Side-chain requirements for a nanobody against a tetratricopeptide repeat protein

The site on this tetratricopeptide repeat protein from Microbulbifer celer poses a problem of mixed chemistry. Its largely helical surface places acidic and basic side chains among aliphatic and aromatic ones, so a binder must cover nonpolar patches while accommodating the charges beside them. All structures and binding effects described here are predicted by computation and have not been measured.

The target sequence, possibly one domain of the protein, is: IIYGAARRFARCVKKLQLLLETKKNKTGLINQQYYALALAHTNQAEKAIPLAHQLLRDAPSDTYVKYTVAQVYALAKEWGSAIYYSQQLVDQGMSAEWFNLSAFEQLCPHTQTSEKLKDIICD

The starting design, a 117-residue nanobody, is: EVQLVESGGGLVQTGGSLRLSCTASGSISSFYYMGWYRQVPGTQYELVAGIYSSGRIYYEDSVKGRFTISRDNAKNTLYLQMNSLKPEDTGMYYCAGYSRSSHTTSWGQGTQVTVSS

A model of the two together, with the target as the first chain:
């Protein structure tokens, strides 16, 4: 279970890195997103969470930043905030394949208050 | 909504000290996390130091040993003691507090710190 999700995480991070490199004007933002995800994946949530809020302040309308923030909170097991940001992403049209990462594996039990989010996350 | 107001910024020579204060309009004990960020205009924000409700503290490597974060819950105030200031510490310093109940971060309007050579 965790093995397959970790592989999808690596591919997602690589795709995000490539996308931001081709735009060039976002290279600092992508490096900080990778750093926040790496911290959260390595049990350093106390550093990852403040960085996630820095990212939101730097780019409040950026869907990929919000997606990074949702992953940070989910990995930190801050379920309320993880659900809050995941719900916003789903309301903005993000589909189930974006939630096929190891970061979201434990989120399904916490979606009980939203059928739309439950359908997306628990699929 | 809790409002945050920073004070204590100013112009100081290299090697000098400043103490920043961040006073809240309500109880800071309601924040899960509070921190200091800095920004040179046109650049991304940089986390400087943070303190969690548990008392755990984080410092960015470039300020560790020179800056001290602290809080006084009775006065609803967060502090940043900045010693051995360097020109690269120049920037607008913001206080921020994260509330689990609202899932949002409150930000102050900032206080300018300028360190001259």

Numbering is sequential along each chain and follows no antibody scheme. The nanobody starts with its CDR1 and CDR2 loops near target Glu46, Lys47 and Pro50, its framework against target Gln54, Arg57 and Asp58, and its CDR3 loop reaching from target His53 to Tyr85. Every mutation is in the binder, and each variant is made from, and compared with, the best design so far.

Mutating threonine 105 to valine in CDR3 gives a variant that is superior by the score, and it is carried forward. Threonine both hydrogen-bonds to target His53 and lies against it, whereas valine keeps only the packing. The two are similar in shape, which suggests that a nonpolar surface serves better here than the hydroxyl.

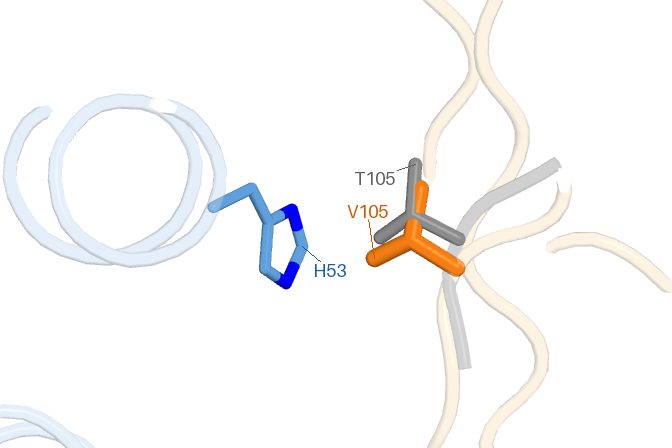
Threonine 105 to valine beside target His53, with the old side chain in gray, the new one in orange and target residues in blue. In every panel, a dashed line is a polar contact in that particular model; the description keeps to bonds found in a majority of the models.

With tyrosine 33 to tryptophan in CDR1, the design is superior by the score and becomes the best so far. Tyrosine rests on target Pro50 alone, while the larger indole spans Ile49, Pro50 and His53, plausibly burying more surface. Binder Tyr32 also gains packing and a hydrogen bond with target Glu78, although binder His103 loses contact with target Ser81, and binder Thr104 with target Tyr84.

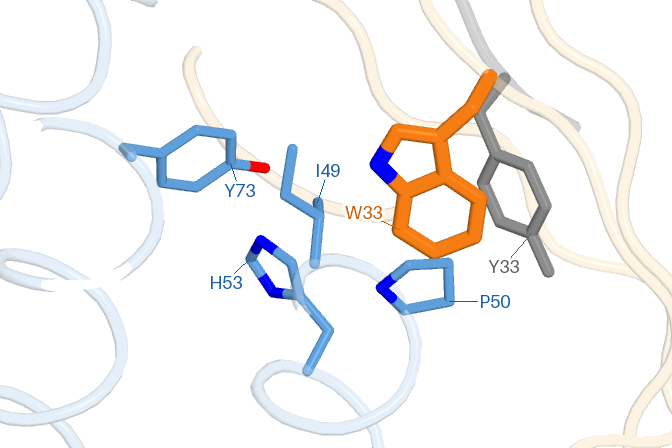
Tyrosine 33 to tryptophan, with target Ile49, Pro50, His53 and Tyr73.

Arginine 56 to glutamate, in CDR2, is far inferior by the score and is discarded. Arginine lies along target Glu46 and forms a salt bridge with it. The variant has no reliably predicted binding arrangement, and repulsion between the two glutamates is a likely cause.

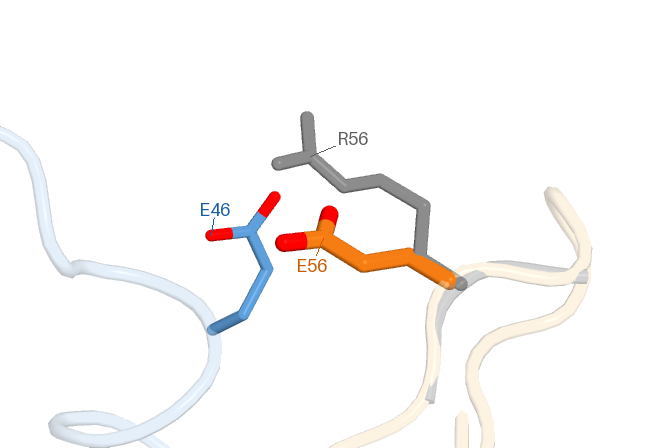
Arginine 56 to glutamate near target Glu46, with the variant overlaid on the earlier design's pose.

Combining tyrosine 32 to threonine in CDR1 with serine 102 to leucine in CDR3 yields a far inferior score, so neither is kept. Threonine makes no consistent target contact in place of tyrosine's hold on Glu78, and position 102 only grazes target Tyr84 with either side chain. Binder Tyr52 and Tyr98 also lose packing on target Pro50 and His53, respectively. The contacts point toward position 32, but the two effects are not separated.

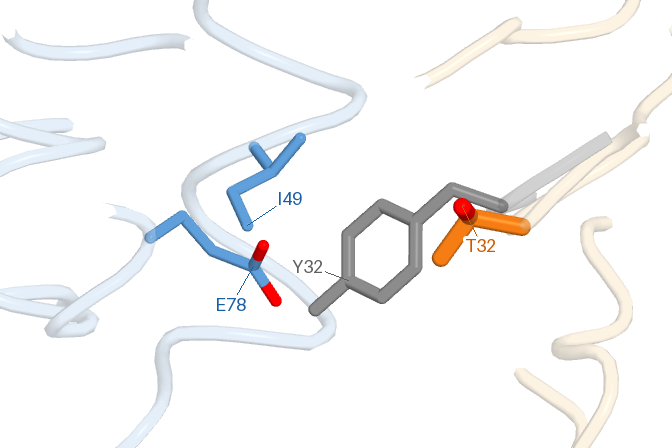
Tyrosine 32 to threonine, with target Ile49 and Glu78.

A variant carrying arginine 56 to aspartate and, in CDR3, tyrosine 98 to phenylalanine is far inferior by the score and is dropped. Aspartate replaces the salt bridge with a like charge close to target Glu46. Phenylalanine stays against target Tyr73 but gives up the packing on His53 and, lacking a hydroxyl, the hydrogen bond to Ser81. Either mutation could contribute, though the charge clash echoes the glutamate result.

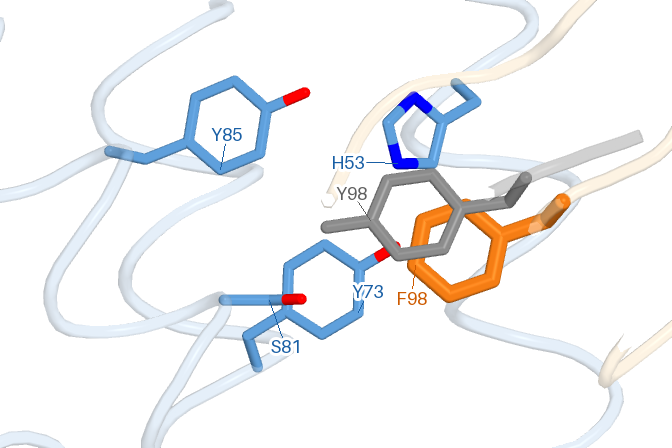
Tyrosine 98 to phenylalanine, with target His53, Tyr73, Ser81 and Tyr85.

Changing tyrosine 32 to arginine leaves the design far inferior by the score, and tyrosine stays. A positive charge might seem to suit target Glu78, yet the model cannot place this variant with confidence. The inference is that tyrosine's ring and hydroxyl supply a fit that a flexible cation does not.

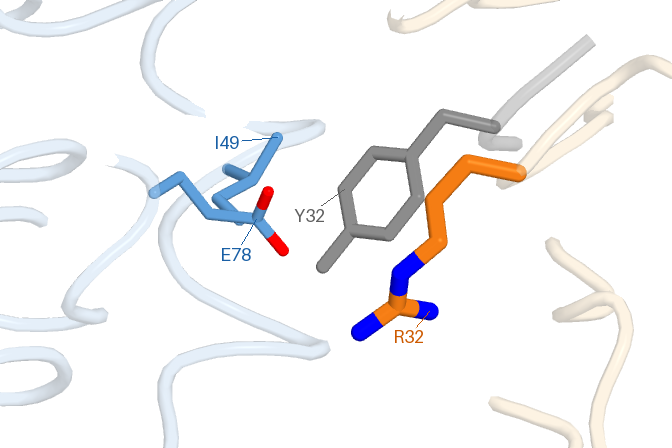
Tyrosine 32 to arginine, with target Ile49 and Glu78.

Tyrosine 32 to leucine, paired with tyrosine 98 to aspartate, is far inferior by the score and is not adopted. The pair removes the side chains that engage target Glu78 and target His53, Tyr73 and Ser81, and no dependable complex is predicted. Leucine cannot form tyrosine's hydrogen bond, and aspartate puts a charge where a ring was packed, but their shares of the loss are unknown.

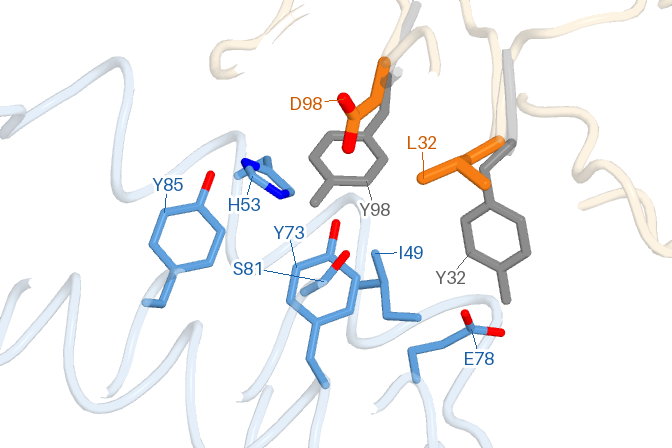
Tyrosine 98 to aspartate and tyrosine 32 to leucine, overlaid on the earlier design's pose, with target Ile49, His53, Tyr73, Glu78, Ser81 and Tyr85.

By the score, tyrosine 98 to methionine is about level with the best design so far, which is retained. Methionine keeps the contact with target Tyr73 but not those with His53 or Ser81, while binder His103 regains packing on Ser81. Neither the ring nor its hydrogen bond appears essential. Phenylalanine has the same contact pattern, which casts more suspicion on Asp56 in that earlier pair.

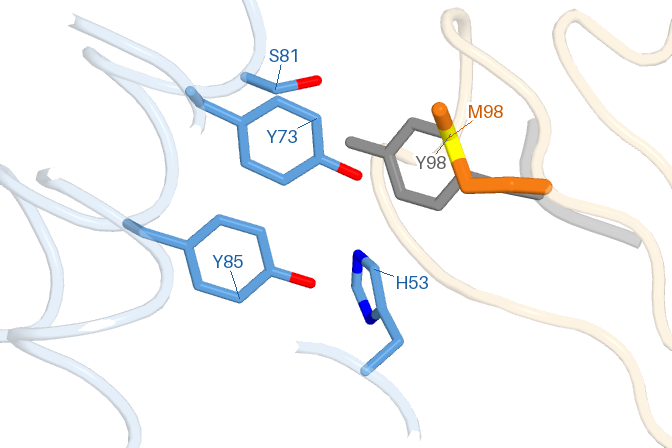
Tyrosine 98 to methionine, with target His53, Tyr73, Ser81 and Tyr85.

Replacing arginine 56 with isoleucine produces a far inferior score, and the mutation is set aside. Isoleucine still touches target Glu46 but offers its carboxylate no countercharge. Added packing elsewhere, of binder Tyr45 on target Gln54 and binder His103 on target Ser81, does not compensate. Merely avoiding a negative charge at position 56 seems insufficient.

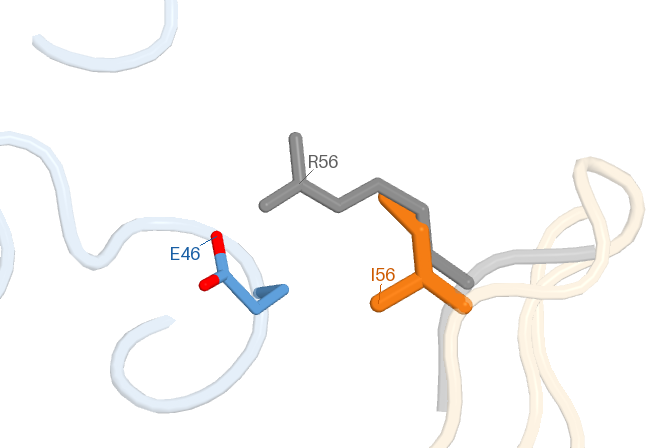
Arginine 56 to isoleucine beside target Glu46.

Arginine 56 to phenylalanine is far inferior by the score, so arginine remains. The pairing with target Glu46 is removed, and the binder's placement becomes uncertain. An uncharged ring is apparently no better a partner for this acid than an aliphatic side chain.

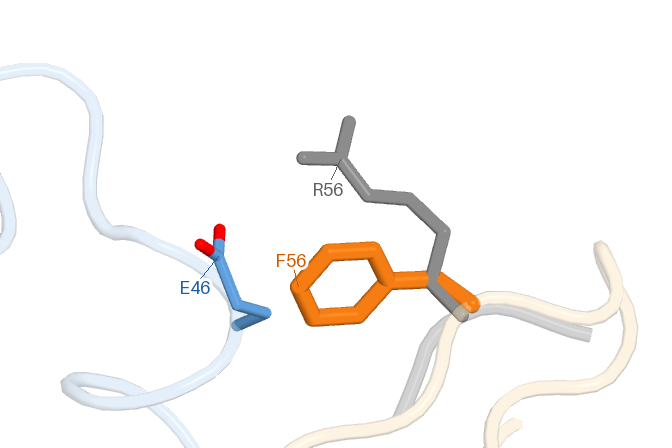
Arginine 56 to phenylalanine beside target Glu46.

The variant with histidine 103 to tyrosine in CDR3 is superior by the score and becomes the best design so far. Tyrosine preserves the packing on target Gly80 and Tyr84 and the backbone hydrogen bond with Tyr85, and adds packing on Ser81. The larger ring probably covers more of the helix surface left open by the small glycine and serine.

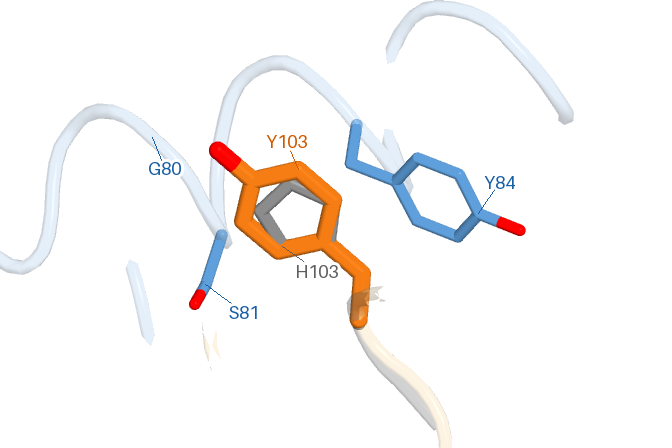
Histidine 103 to tyrosine, with target Gly80, Ser81 and Tyr84.

Arginine 56 to glutamate together with tyrosine 58 to isoleucine, both in CDR2, is far inferior by the score and is rejected. The original side chains lie against target Glu46 and Lys47, respectively, and the variant yields no trustworthy model of the complex. Since Glu56 alone already causes a large loss, this result says little about Ile58.

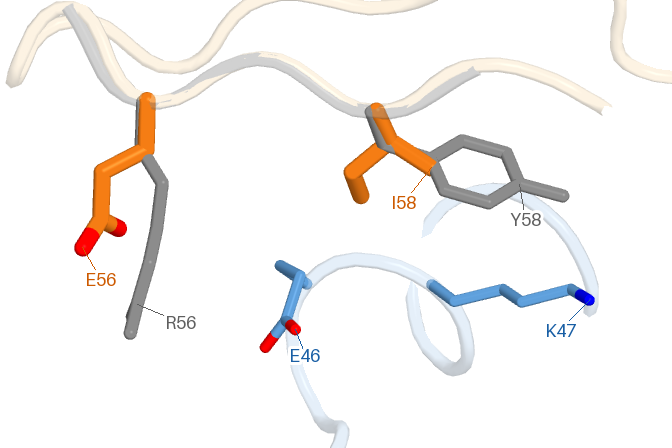
Tyrosine 58 to isoleucine and arginine 56 to glutamate, overlaid on the earlier design's pose, with target Glu46 and Lys47.

Mutation of tyrosine 52 to glutamate in CDR2 makes the design far inferior by the score and is not retained. Tyrosine packs against target Glu46 and hydrogen-bonds to its backbone. Glutamate removes the ring, cannot donate that bond when ionized, and brings another acid toward Glu46. Any of these could explain why no clear binding mode emerges.

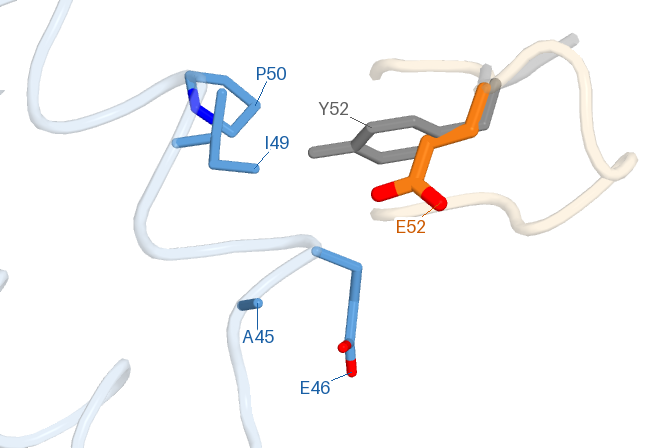
Tyrosine 52 to glutamate, overlaid on the earlier design's pose, with target Ala45, Glu46, Ile49 and Pro50.

When tyrosine 32 to serine is combined with tyrosine 58 to glycine, the score is far inferior and both are abandoned. The rings that meet target Glu78 and Lys47 are gone, and the predicted docking is unreliable. Serine is presumably too short to stand in for tyrosine, and glycine has no side chain to pack, but neither effect is isolated.

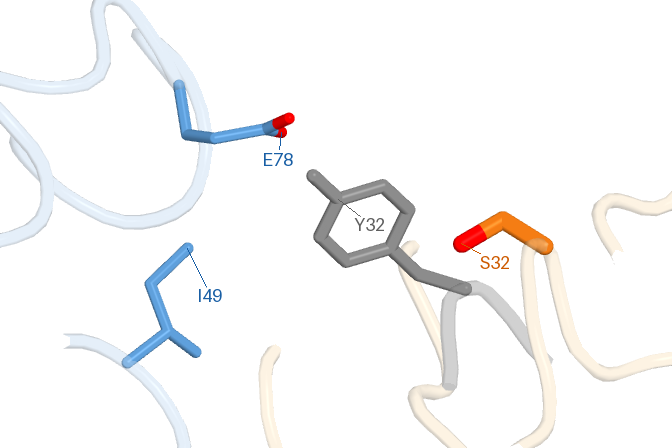
Tyrosine 32 to serine, with target Ile49 and Glu78.

Tryptophan 33 to serine proves far inferior by the score, and tryptophan is kept. Serine maintains none of the contacts with target Ile49, Pro50 and His53. Binder Tyr32 also releases target Glu78, and binder Gln44 loses its hydrogen bond to target Gln32. Because the Tyr32 contact arrives and leaves with the tryptophan, the indole may position its neighbor as well as cover the helix.

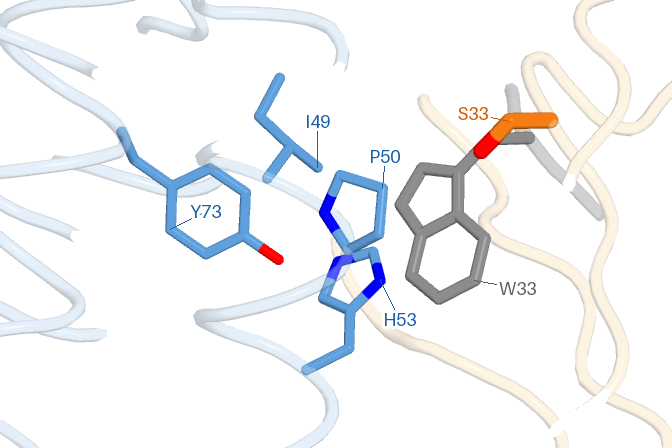
Tryptophan 33 to serine, with target Ile49, Pro50, His53 and Tyr73.

Tyrosine 58 to isoleucine, combined with arginine 100 to lysine in CDR3, is superior by the score, and both mutations are carried forward. Isoleucine contacts target Glu46, Lys47 and Pro50, where tyrosine contacts only Lys47. Lysine preserves arginine's salt bridge with target Glu78. A closer fit of the branched side chain is a plausible explanation, but neither mutation is tested alone, so the gain belongs to the pair.

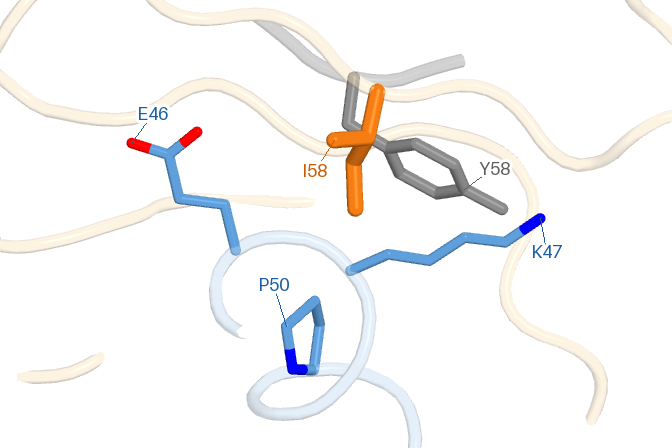
Tyrosine 58 to isoleucine, with target Glu46, Lys47 and Pro50.

Arginine 56 to lysine leaves the score essentially unchanged, and the best design so far stands. Lysine lies against target Glu46 without forming the salt bridge. As the acidic and uncharged replacements all fare much worse, a nearby positive charge appears to matter more than that particular bond.

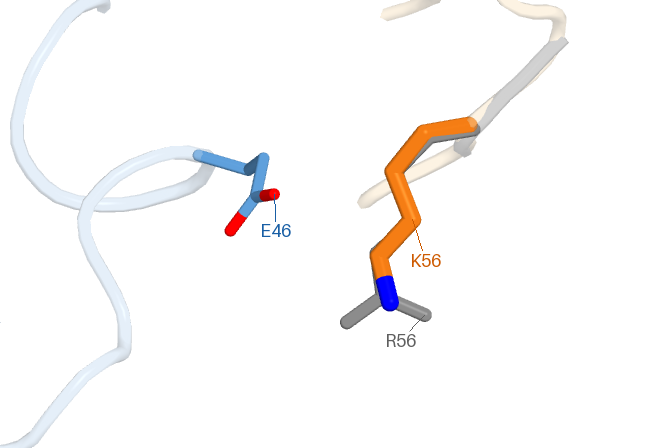
Arginine 56 to lysine beside target Glu46.

The best design overall carries tyrosine 33 to tryptophan, tyrosine 58 to isoleucine, arginine 100 to lysine, histidine 103 to tyrosine and threonine 105 to valine. It is far superior to the start by the score, and its interface is predicted with confidence.

Its sequence is: EVQLVESGGGLVQTGGSLRLSCTASGSISSFYWMGWYRQVPGTQYELVAGIYSSGRIIYEDSVKGRFTISRDNAKNTLYLQMNSLKPEDTGMYYCAGYSKSSYTVSWGQGTQVTVSS

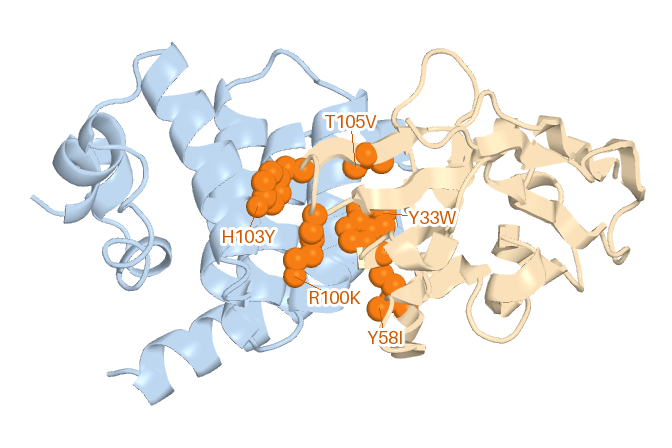
The final complex, with the target in pale blue, the binder in pale orange and the side chains that differ from the start as orange spheres.

The predictions favor a binder that covers the target helix around Pro50 and His53 with largely nonpolar side chains: tryptophan at position 33, valine at 105 and, on the evidence of a paired mutation, isoleucine at 58. They favor tyrosine at 103 against target Gly80, Ser81 and Tyr84, while position 98 accepts tyrosine or methionine against target Tyr73. Target Glu46 is best met by arginine or lysine at 56 alongside tyrosine at 52. Target Glu78 is met by tyrosine at 32 and a cation at 100, where only arginine and lysine are sampled.

In the model, binder framework residues Tyr37, Gln44, Tyr45, Leu47 and Trp107 extend the interface along the target from Pro50 to Asp58, and binder Glu46 and Asp61 form salt bridges with target Lys24 and Lys47, respectively. None of these positions is varied, so their requirements remain untested. The predictions argue against acids at binder positions 52 and 56, uncharged side chains at 56, a small residue at 33, and replacing Tyr32, even with a charge complementary to the target's.